Reshaping a minibinder against an actinomycete oxidase-family protein

The starting design is a helical minibinder of 86 residues. It rests its third and fourth helices against the target, a pyridoxamine 5'-phosphate oxidase N-terminal domain-containing protein from Actinomycetes. All structures and binding outcomes here are computed, and none has been measured.

Target sequence: MSANDTAGEARRPGRLTRSEREDFLAQPHIGVLCVVDDGDRPPLALPTWYAYRPGGNLAVVTRKDRRKSRLIARAGSLSFSVQWTEKPYRYVTVEGTVVKQARPTREELVSIGSRYIPADQIEAWAEWELGGGNGNGEPEYVEIRPDRWLTADFSSTDG

Starting design: SESDDERAEKLREARDAAKELLAALQRGASAEEIARARDRAIELGEKVGFPWMAFLLVHYASDDDDLNGAKSAAQFMIDQVEAKMQ

Predicted starting complex, target first:
Amino acid sequence: MSANDTAGEARRPGRLTRSEREDFLAQPHIGVLCVVDDGDRPPLALPTWYAYRPGGNLAVVTRKDRRKSRLIARAGSLSFSVQWTEKPYRYVTVEGTVVKQARPTREELVSIGSRYIPADQIEAWAEWELGGGNGNGEPEYVEIRPDRWLTADFSSTDG
Amino acid sequence: SESDDERAEKLREARDAAKELLAALQRGASAEEIARARDRAIELGEKVGFPWMAFLLVHYASDDDDLNGAKSAAQFMIDQVEAKMQ
Repeated sequence: MSANDTAGEARRPGRLTRSEREDFLAQPHIGVLCVVDDGDRPPLALPTWYAYRPGGNLAVVTRKDRRKSRLIARAGSLSFSVQWTEKPYRYVTVEGTVVKQARPTREELVSIGSRYIPADQIEAWAEWELGGGNGNGEPEYVEIRPDRWLTADFSSTDG
Repeated sequence: SESDDERAEKLREARDAAKELLAALQRGASAEEIARARDRAIELGEKVGFPWMAFLLVHYASDDDDLNGAKSAAQFMIDQVEAKMQ
């Protein structure tokens, strides 16, 4: 779907409006992060938690010094896709620019984790991440500005 | 409703499942054995208030050939369940 028109854009068949795609992405789905490889392997595609609020940027947390972190830093851009696998079937894909890649603050971790983790458990998780995850590695926060949106809504075609 | 004794037993079961998973990972058990232990840890963790552990236990091994991410997540589950047992 094109993002060209004003707020309140008339719904096109098979597409999500601006508010629909933003509201869909704001729900705590599992998204697939896709980034081009820097050699002869296919693009990396991995499921992940994320944060998003309408009008804002996407954010994910990963590990410093891992393949996905290196590829993200080198490419400076990525695709992020979420689909709903029950009726009405739909997907939202964002093509975006990496605008931050650095150690997270606690608040940045909470902005992601609070979407998936109960309130009484989020601080323990954030502390575990900031402490290196019991030797798993230092966390890295990646923020992505949405540049283009690709969407589909199959509700009119599925009945 | 659940009695205090029933909840304590479920917590012990979840902790023990996470310990079994960690042990399987540490000894380099077969992928099938690790998957069974992981699935049991996820199931029992859900019953004691940790459904979100599934993501940590599944996704932390993605770029890690030595399973460091999975071991780390299993240890974190042990720690969190034991904290609830206090």

The binder's W52, in a loop, nestles among target W49, I117, P118, Q121 and W125. On the third helix, F55 and H59 cover the target from P47 to W49, while Y60 hydrogen-bonds to target E129. On the fourth, F76 lies against a target helix bearing A124, W125 and W128. Swaps always refer to binder residues.

The first candidate is Q75N+F76M. Q75 grazes target N134, beside F76 on the target's tryptophan pair. What is the predicted binding outcome? A large reduction. N75 settles against target N134, while M76 keeps the tryptophans but loses target A124. A flexible methionine may fill this patch less well than a flat ring, though either swap could be responsible. The starting design stays.

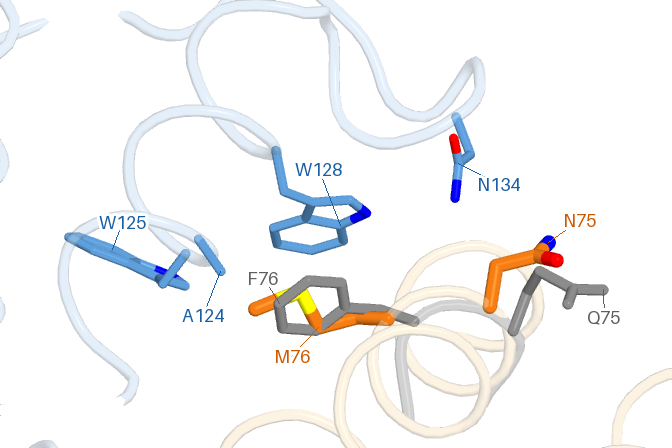
Q75N+F76M beside target A124, W125, W128 and N134, with old side chains gray, new ones orange and target residues blue. Throughout, dashed lines are the polar contacts of just the one model drawn; only those that persist from model to model count as bonds in the text.

F55S+S62G removes a ring that covers target I30, T48 and W49, and a loop serine that skims target L46 and K68. Is it an improvement or a regression? A predicted improvement, and both swaps are kept. S55 hydrogen-bonds to target W49 through backbone and side chain. Binder H59 gains hydrogen bonds to target T48 and the W49 backbone, and binder V58 meets target P47. Shedding bulk plausibly lets the third helix settle against this strand.

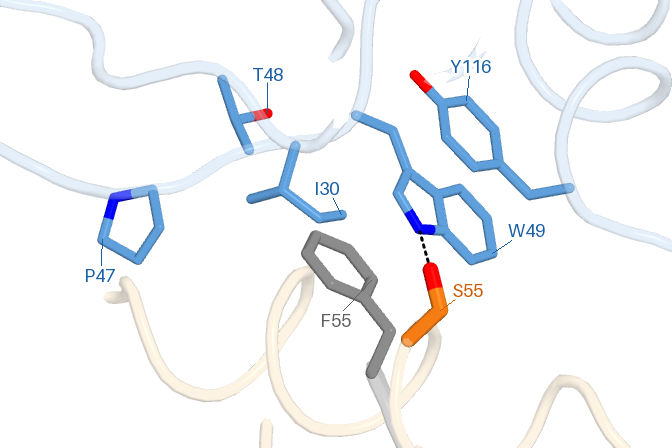
F55S beside target I30, P47, T48, W49 and Y116.

F50Y+D64Y alters loop residues that lean on target Q121 and R67, respectively. Does it hold the target as well as the best design so far? No, it is predicted to hold far less well. Y50 still meets target Q121, but Y64 finds no lasting partner. Removing a negative charge beside an arginine may be the cost.

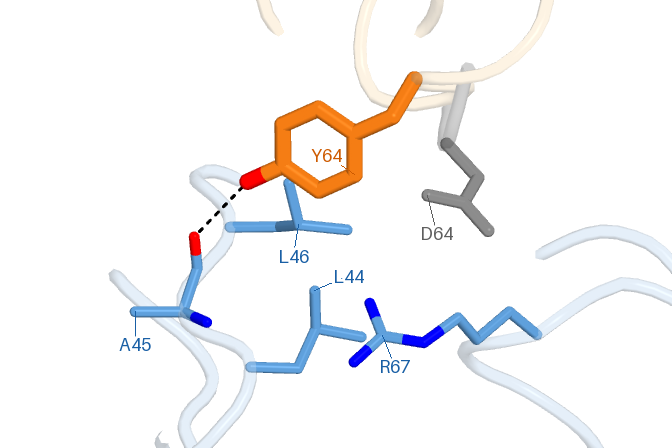
D64Y near target L44, A45, L46 and R67.

N68Q+D79L changes the fourth helix, where N68 brushes target R66 and N136, and D79 brushes target N134. Does it make a weaker binder? No, a far stronger one by prediction, and both swaps are carried forward. Q68 remains peripheral, but L79 now lies against target W128. Binder S72 gains a hydrogen bond to that tryptophan, and binder W52 regains target W125. Replacing a carboxylate with a greasy side chain beside an indole is the likelier cause, although the swaps are not tested apart.

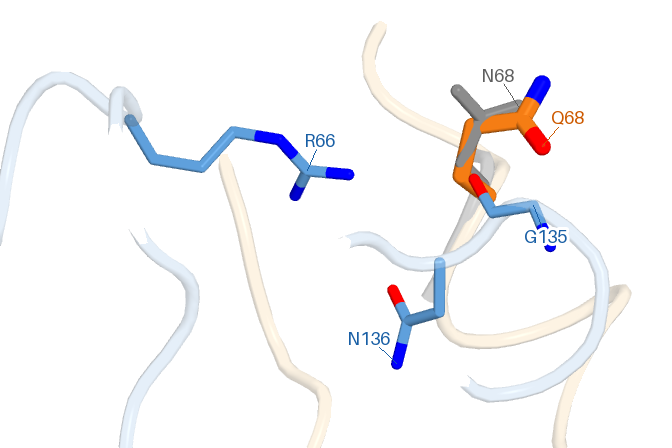
N68Q near target R66, G135 and N136.

In V58I+F76Y, the outgoing valine touches target P47, and the phenylalanine touches target A124, W125 and W128. How is predicted binding affected? Very negatively. Both new residues keep those partners, and Y76 even adds a hydrogen bond to the backbone of target W125. The contacts do not explain the loss.

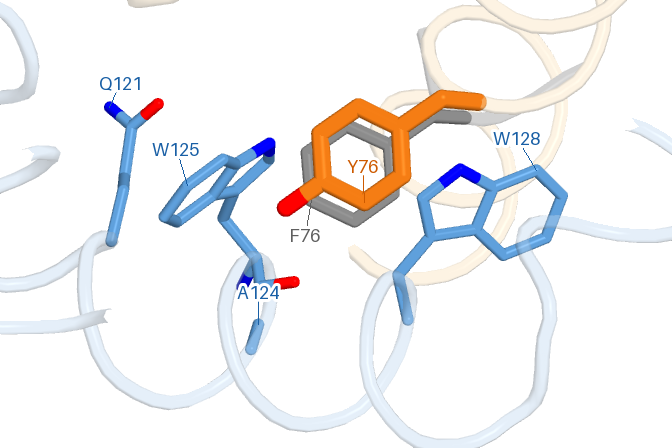
F76Y beside target Q121, A124, W125 and W128.

S55A+L56Y replaces neighbors that both touch target W49, the serine with hydrogen bonds. Is binding preserved? No, the modelled binding is greatly reduced. A55 keeps the contact without the bonds, while Y56 reaches target W125 and E129, and binder Y60 loses its bond to target W125. The missing serine hydroxyl and crowding by the new ring may both count.

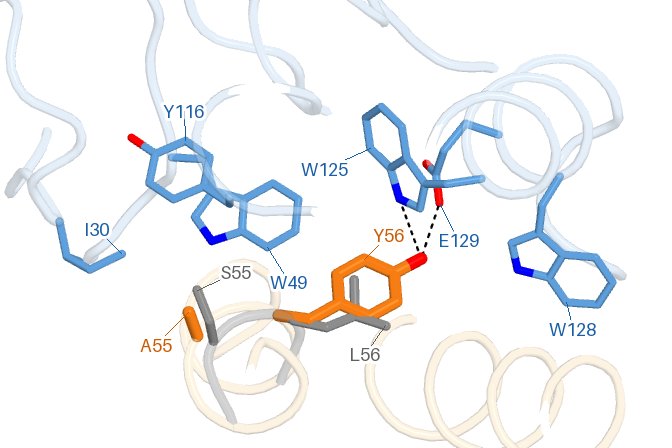
S55A+L56Y among target I30, W49, Y116, W125, W128 and E129.

F50M+S55D replaces a phenylalanine that now only skims target Q121 and the serine bonded to target W49. What is the computed outcome? A steep reduction. M50 stays marginal, and D55 keeps the backbone bond but lacks the side-chain one. Binder W52 also loses target W49 and W125. A charged aspartate seems a poor substitute for a small neutral hydroxyl here.

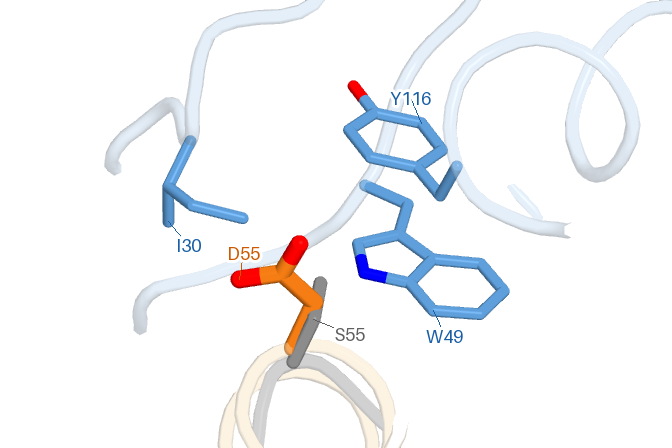
S55D beside target I30, W49 and Y116.

Next is A61Y+S72D. A61 grazes target L46, while S72 hydrogen-bonds to target W128 and the G133 backbone and touches N136. Is this a step up or down from the best design so far? A large step down in predicted binding. Y61 has no stable partner. D72 forms salt bridges with target R63 and R66 but gives up the serine's hydrogen bonds, and binder W52 loses target W49 and W125. The new charge pairing may pull the binder out of its seat.

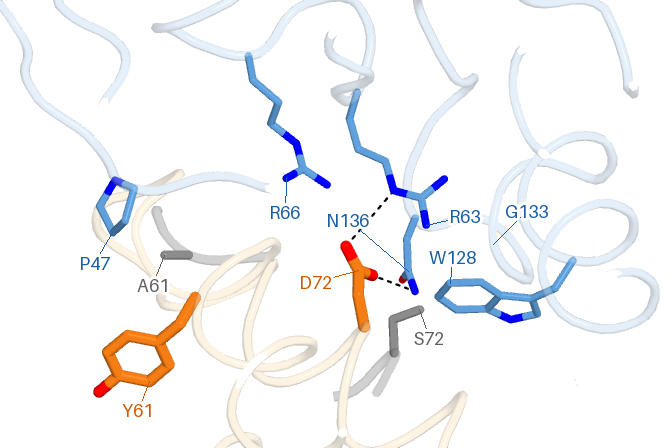
A61Y+S72D with target P47, R63, R66, W128, G133 and N136.

Y60H+L79G replaces the tyrosine bonded to target W125 and E129 and the leucine on target W128. Does this candidate hold on as well as before? No, it is expected to hold less well. H60 makes only fleeting contacts, and G79 has no side chain to cover the indole. Either loss could matter, and glycine also tends to destabilize helices.

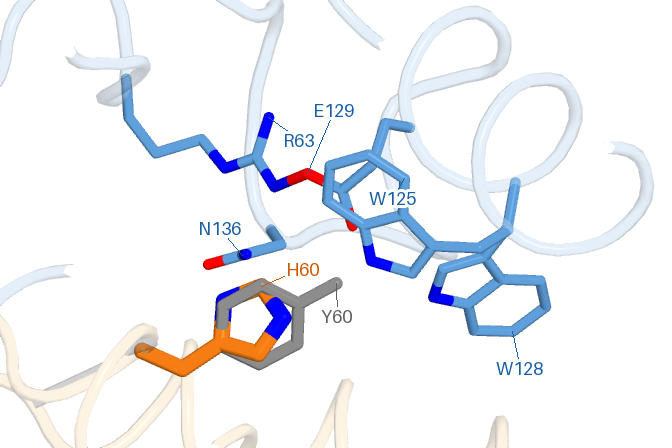
Y60H near target R63, W125, W128, E129 and N136.

D66E+F76W lengthens an aspartate salt-bridged to target R66 and enlarges the ring on target A124, W125 and W128. Does it weaken the binder? Yes, greatly, according to the prediction. E66 loses the salt bridge despite keeping the charge. W76 retains its partners, but binder H59 loses its hydrogen bonds to target T48 and W49. Side-chain reach probably matters as well as chemical class.

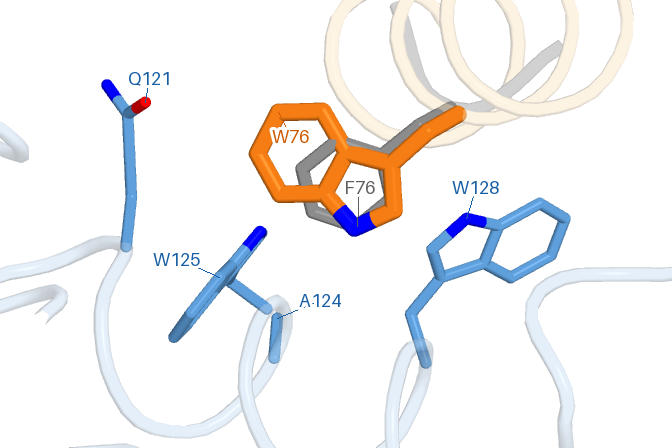
F76W beside target Q121, A124, W125 and W128.

D63E+S72Q extends an aspartate that brushes target R67 and the serine bonded to target W128 and G133. How does modelled binding respond? Negatively. E63 reaches target L44, L46, R67 and K68, and Q72 bonds to target R63 and E129. However, the serine's bonds disappear, as do those from binder G69 and Q75 to target N136 and N134. A longer residue at 72 may disturb the fit against this target loop.

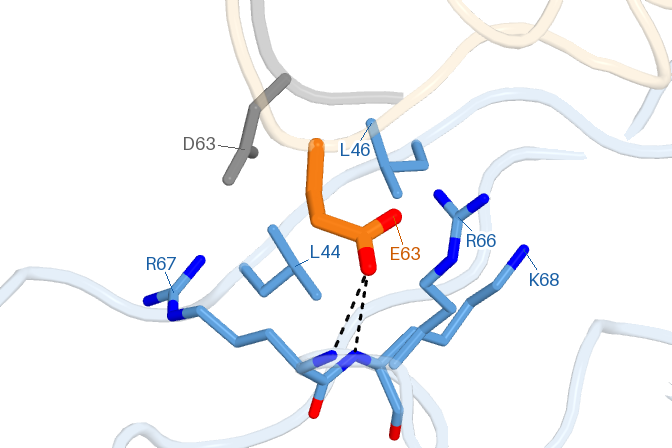
D63E among target L44, L46, R66, R67 and K68.

G62R+F76Y replaces a glycine that skims target L46, along with the phenylalanine on the target's tryptophan pair. Is binding maintained? No, predicted binding falls sharply. The binder cannot be placed reliably, so there are no new contacts to interpret. Tyrosine at 76 also appears in an earlier losing pair, which casts suspicion on it without clearing the arginine.

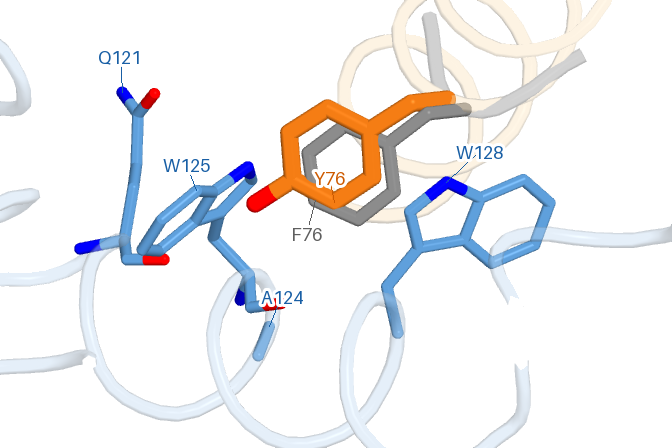
F76Y with target Q121, A124, W125 and W128.

In Q75W+F76N, the outgoing glutamine touches target W128 and hydrogen-bonds to target N134, while the phenylalanine spans target A124, W125 and W128. What is the expected binding outcome? A large reduction. W75 keeps the contacts without the bond, and N76 touches only target W128. A small polar amide probably leaves this hydrophobic patch poorly covered.

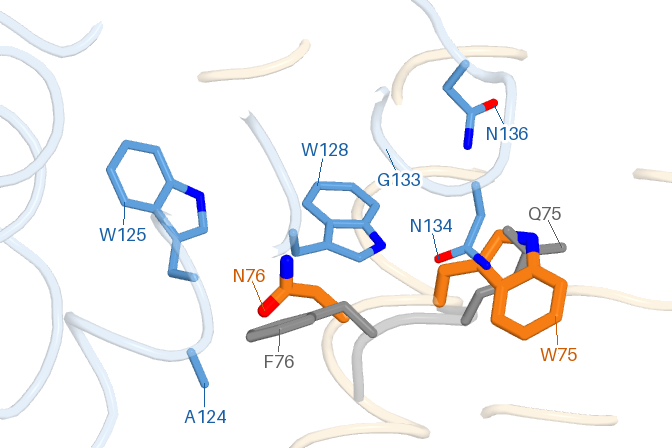
Q75W+F76N beside target A124, W125, W128, G133, N134 and N136.

G49Q+K84H changes a loop glycine whose backbone bonds to target Q121, and a lysine that grazes target D120 and Q121. Is it an improvement or a regression? A large predicted regression. H84 meets target Q121, but Q49 loses its hold, and binder W52 parts from target W49, I117 and W125. The glycine may permit a loop shape that positions that binder tryptophan.

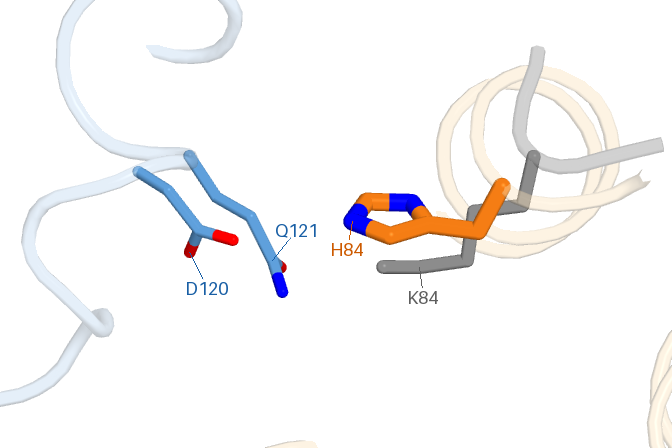
K84H near target D120 and Q121.

L56F+Q68M replaces the leucine against target W49 and a glutamine loosely near target R66, G135 and N136. Does it grip as well as the best design so far? No, its computed grip is much poorer. M68 stays peripheral, while F56 reaches target W125 and binder W52 loses that contact. As with tyrosine, a ring at 56 may intrude on its neighbors.

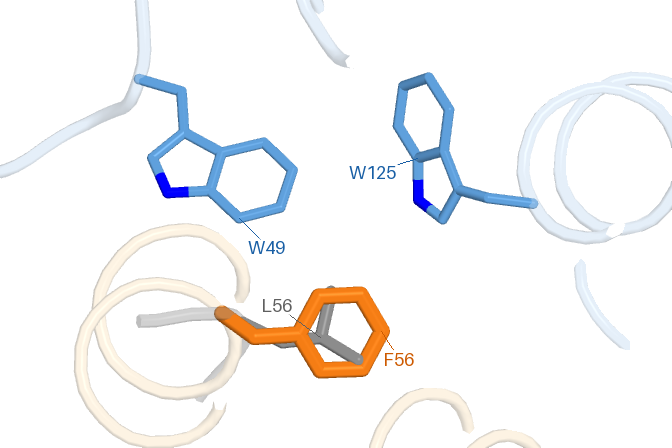
L56F beside target W49 and W125.

L56T+Q75M changes that same leucine on target W49 and the glutamine bonded to target N134. Does it make a weaker binder? Yes, a far weaker one by prediction. T56 still touches target W49, and M75 touches target W128 and N134 without the hydrogen bond. Binder W52 loses target W49 and W125. Both the missing bond and poorer packing around the smaller threonine could contribute.

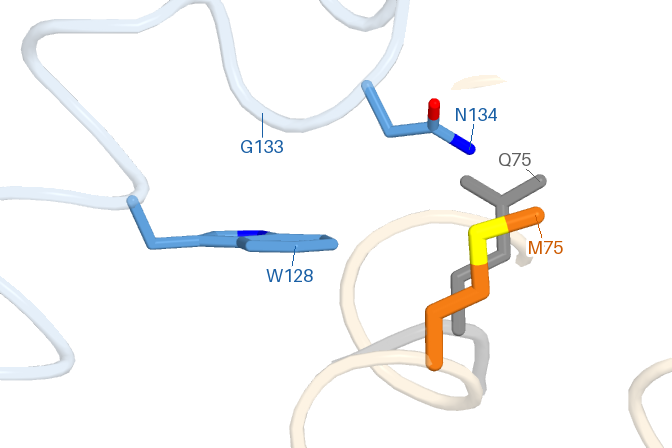
Q75M beside target W128, G133 and N134.

The best design overall is the fourth candidate, which carries F55S+S62G+N68Q+D79L. It is predicted to bind far better than the start, with a confidently modelled interface.

Final design: SESDDERAEKLREARDAAKELLAALQRGASAEEIARARDRAIELGEKVGFPWMASLLVHYAGDDDDLQGAKSAAQFMILQVEAKMQ

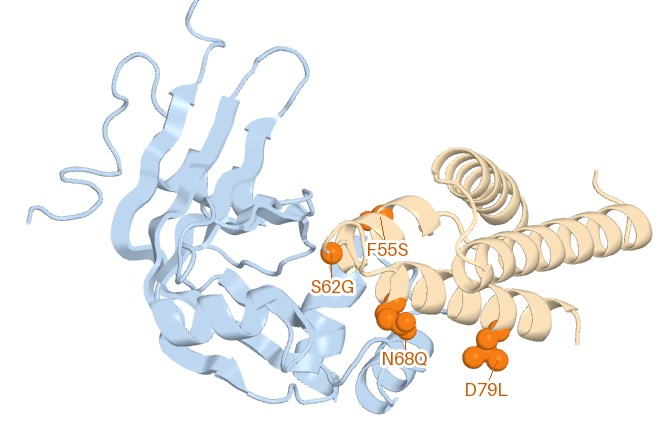
The final complex, with the target pale blue, the binder pale orange and side chains that differ from the start as orange spheres.

Because swaps come in pairs, preferences at single positions are inferences. The predictions favor well-sized hydrophobic cover for the target's W49, W125 and W128, supplied by the binder's tryptophan at 52, leucines at 56 and 79, and phenylalanine at 76. Around these, they favor small serines at binder positions 55 and 72, glycine at 49, hydrogen bonds from binder H59, Y60 and Q75, and an aspartate at 66 facing the target's R66.

They disfavor charge or bulk in place of those serines, and rings or threonine at 56. Every candidate that replaces binder F76 fares far worse, even with another aromatic residue. New salt bridges and hydrogen bonds bring no predicted benefit in the candidates that also disturb the packing of binder W52 or the fit along the target's loop from G133 to N136, with one exception: the pair that shrinks F55 to serine, where the third helix gains hydrogen bonds to the target's strand.